# Nanobody variants against LeuD

The target is the 3-isopropylmalate dehydratase small subunit LeuD from Roseobacteraceae.

Target sequence: MQMEGRAFILGNDIANDGHLMALEFALSRESDPEILRHQIFKGLDEALADQLTPGDLIVTGRRFAQGNPHIQGFIGLQGARIGLLTESIPSSSYRLAINAGVPLLPSCPGLRAQTTQGDILRVDFETGSVLNVTSGEELNFAPIPVHARAIIMAGGWPPMFKARLKQQKQSRERNHSLDSNIKCNG

Starting nanobody, numbered sequentially along the chain: QVQLVESGGGVVQPGRSLRLSCAASGFGDVATVMGWYRQAPGKQRELVASIRTDGGSTNYADSVKGRFTISRDNSKNTMYLQMNSLKPEDTAVYYCARGYFRLSRDPSDVHYWGQGTQVTVSS

All structures and outcomes here are computed predictions, not laboratory measurements.

## Y to W at position 100, H to N at position 111

Binder Y100 lies against target D45, A47, L48 and Q51, hydrogen-bonding to D45 and the L48 backbone, while binder H111 hydrogen-bonds to Q51. What does replacing both do?

It is predicted to weaken binding, so the start remains the parent sequence. No reliable pose emerges, though tryptophan may be too bulky here.

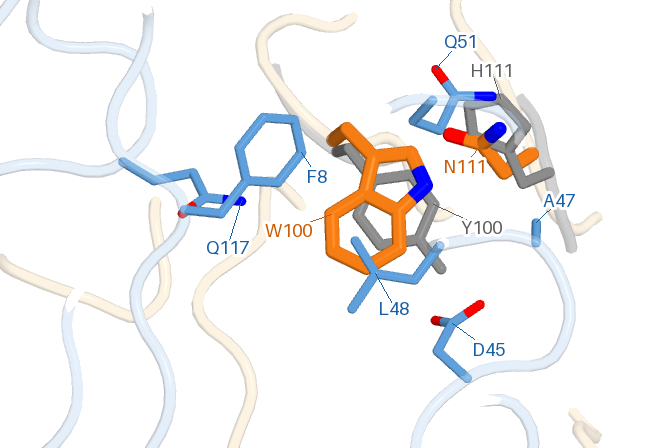
Edits at 100 and 111 near target D45 and Q51, with old side chains gray, new ones orange and target residues blue. Dashes in these pictures mark polar contacts in a single prediction; the text follows the consensus of the predictions, so the two can differ.

## R to L at position 52, D to Y at position 54

Binder R52 and D54 both hydrogen-bond to the target's Q117 backbone. How do more hydrophobic replacements fare?

They are expected to reduce affinity and are dropped. The pose is uncertain, but leucine's side chain cannot supply arginine's hydrogen bond.

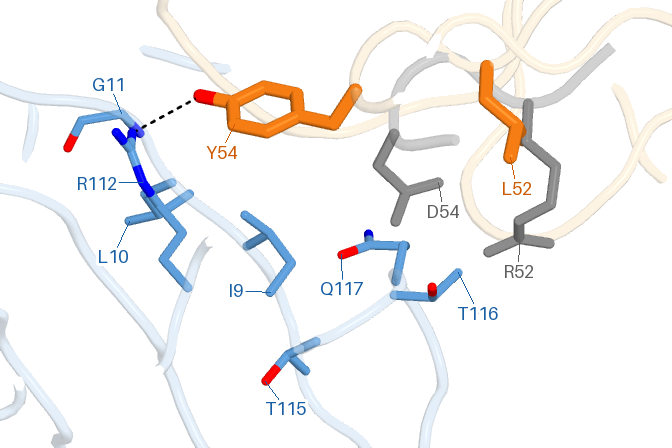
Edits at 52 and 54 near target T116 and Q117.

## R to S at position 98

Binder R98 only grazes target D45. What happens with serine?

Binding is predicted to weaken, so arginine stays. The new contacts are unresolved; a positive charge near D45 may help even without close contact.

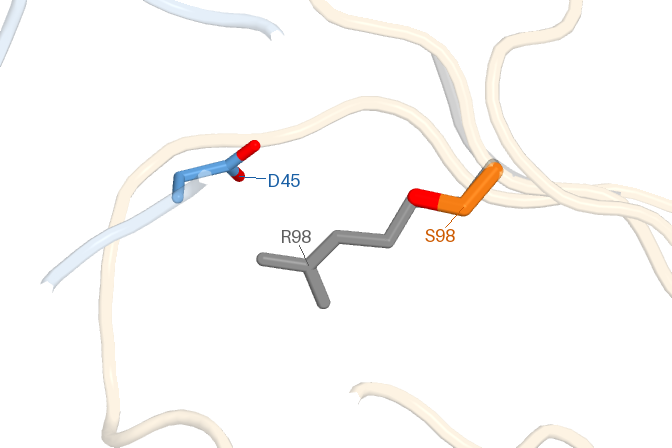
R to S at position 98, overlaid on the earlier pose beside target D45.

## V to I at position 30

Binder V30 rests against target L10 and L44. What does one extra carbon do?

It is expected to enhance affinity, and this candidate becomes the parent sequence. I30 touches target L10 and L48, probably filling the space between these leucines better.

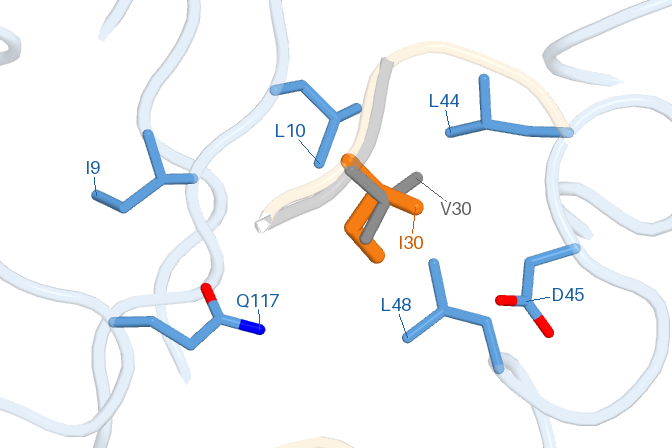
V to I at position 30 among target L10, L44 and L48.

## R to H at position 98

Binder R98 now forms a salt bridge with target D45. How does histidine compare?

It is predicted to weaken binding greatly and is discarded. Its placement is unclear, but a shorter, mostly neutral side chain would likely lose the bridge.

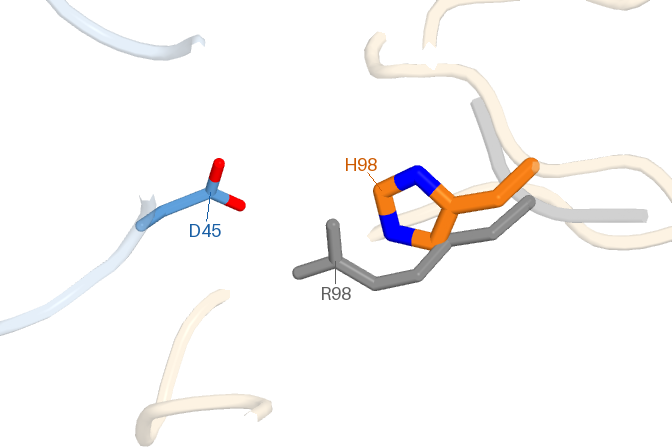
R to H at position 98 beside target D45.

## D to Y at position 29, D to T at position 54, F to I at position 101

Binder D29 pairs backbones with target G11, binder D54 bonds to target Q117, and binder F101 contacts target R6, F8, Q117 and G118. What follows from replacing all three?

Affinity is expected to fall sharply, and the parent sequence stands. Without a dependable pose, no single edit can be blamed.

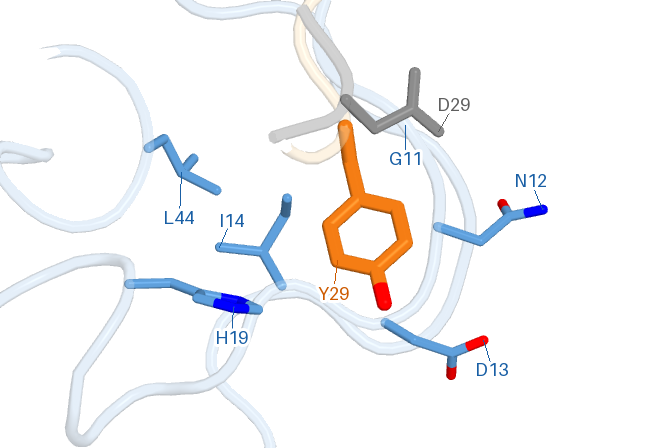
D to Y at position 29 near target G11, N12 and I14.

## T to V at position 32, S to K at position 57

Neither T32 nor S57 of the binder steadily touches the target. What effect do these edits have?

Together they are predicted to strengthen binding greatly, and both enter the parent sequence. V32 and K57 also lack steady contacts, so the interface does not explain the gain.

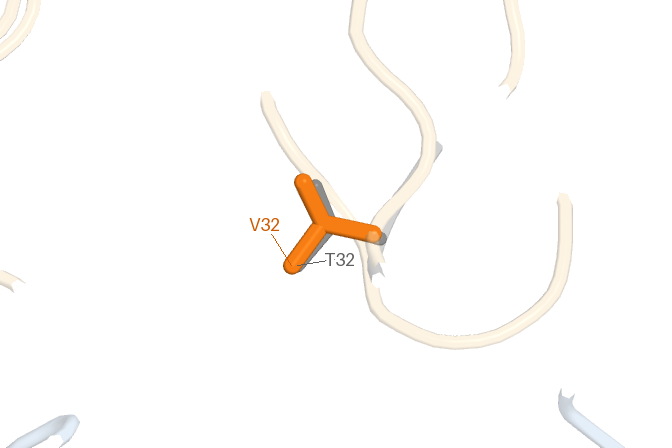
T to V at position 32, with no target residue close enough to draw.

## D to S at position 29, R to Y at position 52

Binder D29 and R52 hydrogen-bond to the target backbone at G11 and Q117, respectively. How does this candidate compare?

It is expected to reduce affinity markedly and is set aside. No trustworthy pose results; either backbone attachment may be disturbed.

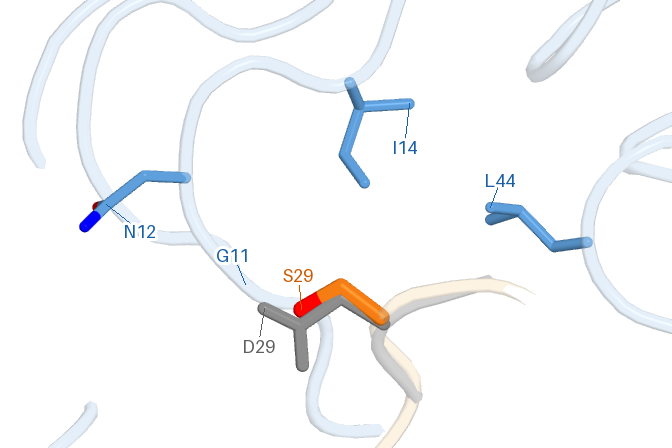
D to S at position 29 near target G11 and N12.

## D to S at position 54

Binder D54 hydrogen-bonds to the target's Q117 backbone. What does a smaller polar residue do?

Serine is predicted to weaken binding, so aspartate stays. S54 makes no steady contact, and binder R52 also loses its bond to Q117, suggesting that aspartate helps position the arginine.

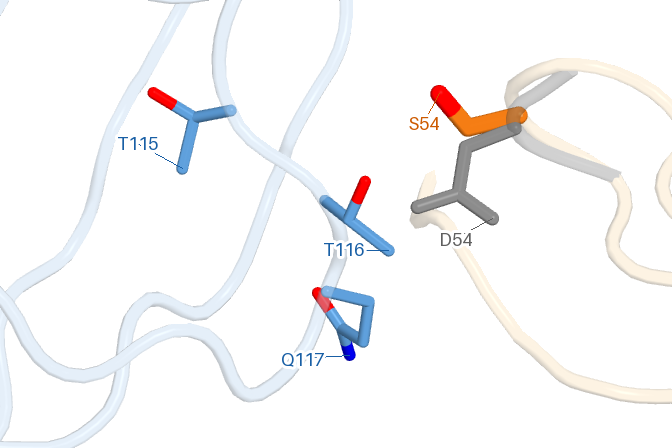
D to S at position 54 near target T116 and Q117.

## D to N at position 29, R to Q at position 98, Y to N at position 100

Binder D29 meets target G11, while binder R98 and Y100 both engage target D45. How do three neutral amides fare?

A large loss of affinity is expected, and none is kept. The pose is unresolved, though losing both a salt bridge and an aromatic ring is a plausible cause.

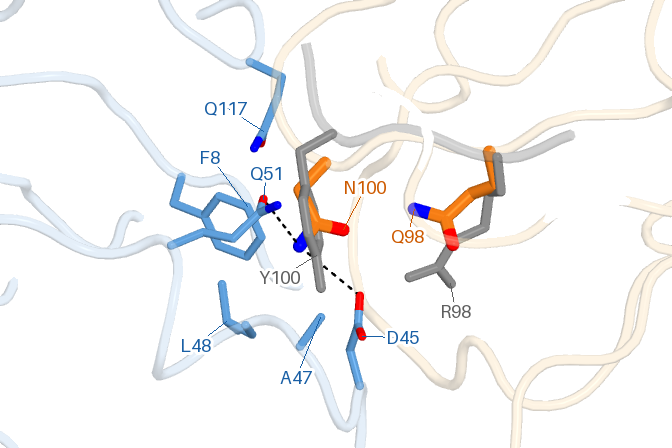
Edits at 98 and 100 near target D45, A47 and L48.

## D to Y at position 29, F to H at position 101, Y to V at position 112

Binder D29 touches target G11, binder F101 the patch around target F8, and binder Y112 target D45, E46 and A47. What happens when all three change?

Binding is predicted to weaken substantially, leaving the parent sequence unchanged. Reduced aromatic packing may contribute, but there is no reliable pose to check.

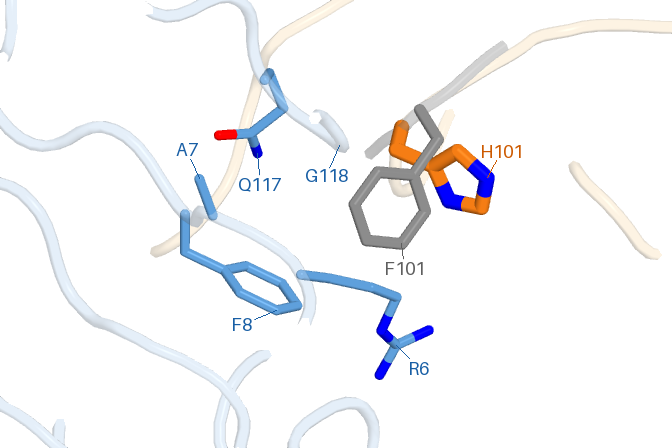
F to H at position 101, overlaid on the earlier pose near target R6 and F8.

## K to S at position 57, S to G at position 104, H to N at position 111

Of these binder residues, only H111 steadily contacts the target, at Q51. How does this combination fare?

It is expected to reduce affinity and is not adopted. N111 keeps the hydrogen bond but loses the packing, while S57 and G104 make no steady contact. The cost could lie with any of the three.

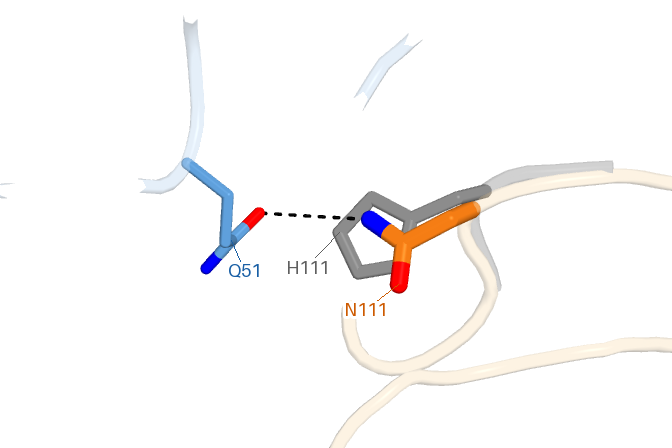
H to N at position 111 beside target Q51.

## F to N at position 27, F to Y at position 101

Binder F27 brushes target L44 and D45, and binder F101 sits against target R6, F8, Q117 and G118. What does added polarity do?

The pair is predicted to weaken binding severely and is dropped. With the pose uncertain, a poorly accommodated hydroxyl or lost loop support from F27 are only possibilities.

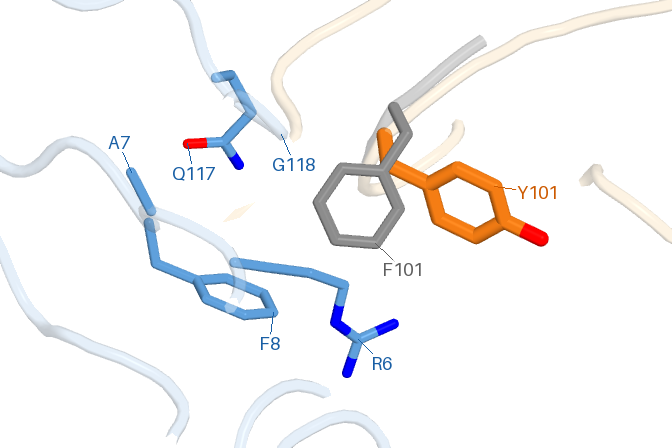
F to Y at position 101, overlaid on the earlier pose near target F8 and G118.

## I to V at position 30, Y to V at position 112

Binder I30 contacts target L10 and L48, while binder Y112 hydrogen-bonds to target D45 and the A47 backbone. How do two valines compare?

Lower affinity is expected, so neither is kept. V30 touches target L10 and D45, and V112 has no steady partner. Binder V2 and F27 gain contacts with target E46 and D45, apparently too little to offset the lost packing.

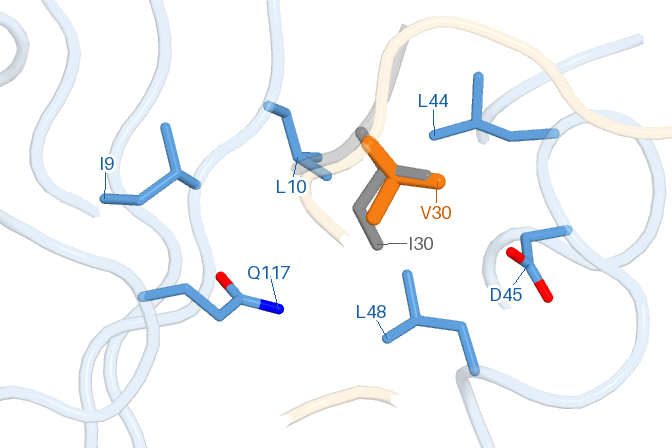
I to V at position 30 near target L10, D45 and L48.

## G to N at position 55, Y to F at position 100, H to N at position 111

Binder G55 has no steady contact, binder Y100 hydrogen-bonds to target D45 and L48, and binder H111 to target Q51. What is the net effect?

This candidate is predicted to strengthen binding and becomes the parent sequence. N55 hydrogen-bonds to target T116, F100 keeps the ring's packing without its hydrogen bonds, and N111 leaves Q51. Binder V2 and F27 gain contacts with target E46 and D45, while binder Y112 loses its bonds to D45 and A47. The gains presumably outweigh the losses, though no edit is isolated.

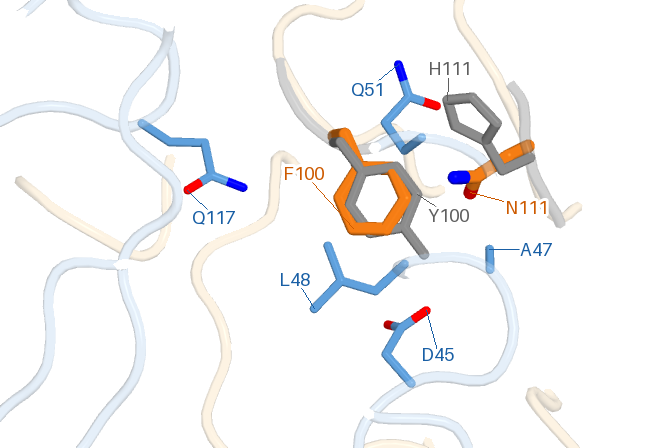
Edits at 100 and 111 near target D45, L48 and Q51.

## F to H at position 27, A to N at position 31, D to N at position 54

Binder F27 touches target D45, binder A31 nestles against target I9 and Q117, and binder D54 meets target T116 and Q117. How do the replacements fare?

They are expected to reduce affinity greatly and are discarded. No dependable pose emerges; asparagine may crowd the site where A31 pairs backbones with I9.

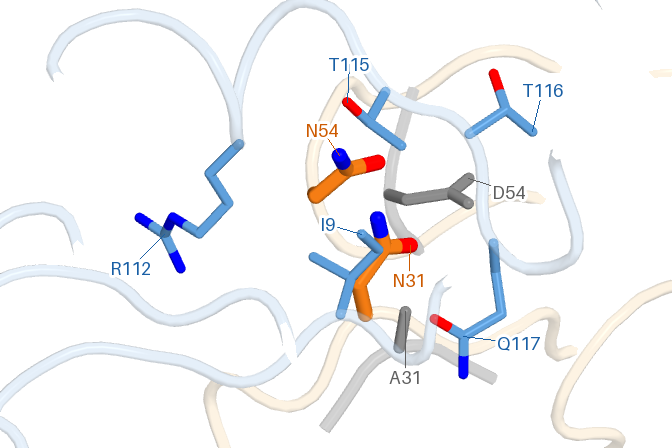
Edits at 31 and 54 near target I9, T116 and Q117.

## The resulting design

The best candidate carries I30, V32, N55, K57, F100 and N111, and is predicted to bind far more strongly than the start.

Its sequence: QVQLVESGGGVVQPGRSLRLSCAASGFGDIAVVMGWYRQAPGKQRELVASIRTDNGKTNYADSVKGRFTISRDNSKNTMYLQMNSLKPEDTAVYYCARGFFRLSRDPSDVNYWGQGTQVTVSS

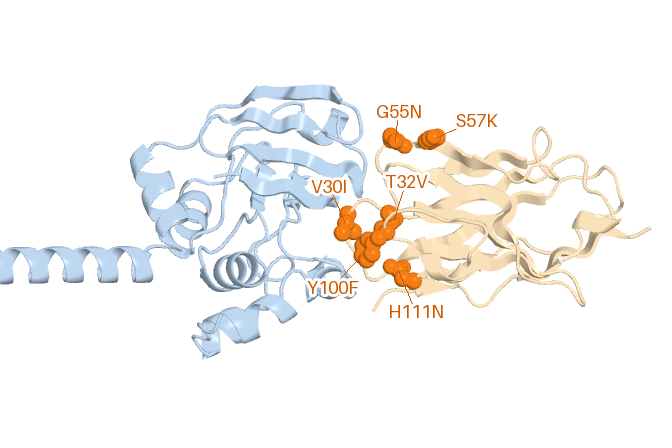
The whole final complex, with the target pale blue, the binder pale orange and side chains that differ from the start as orange spheres.

## What this target wants from a binder

The predictions favor a CDR1 whose backbone at G28, D29 and A31 pairs with target L44, G11 and I9, with hydrophobic I30 reaching target L10 and L48. In CDR2, they favor R52 and D54 at the target's Q117 backbone. In CDR3, they favor positive R98 opposite target D45, a phenyl ring at 100 against target A47 and L48, F101 against target F8, and aromatic Y112 beside target E46.

Binder V32 and K57 are supported only as a pair, and N55, F100 and N111 only as a group. The clearest things to avoid are removing the charge at binder position 98 and shortening D54 to serine. Candidates replacing binder F27, D29, A31, R52, F101 or Y112 also have lower predicted affinity, although always alongside other edits.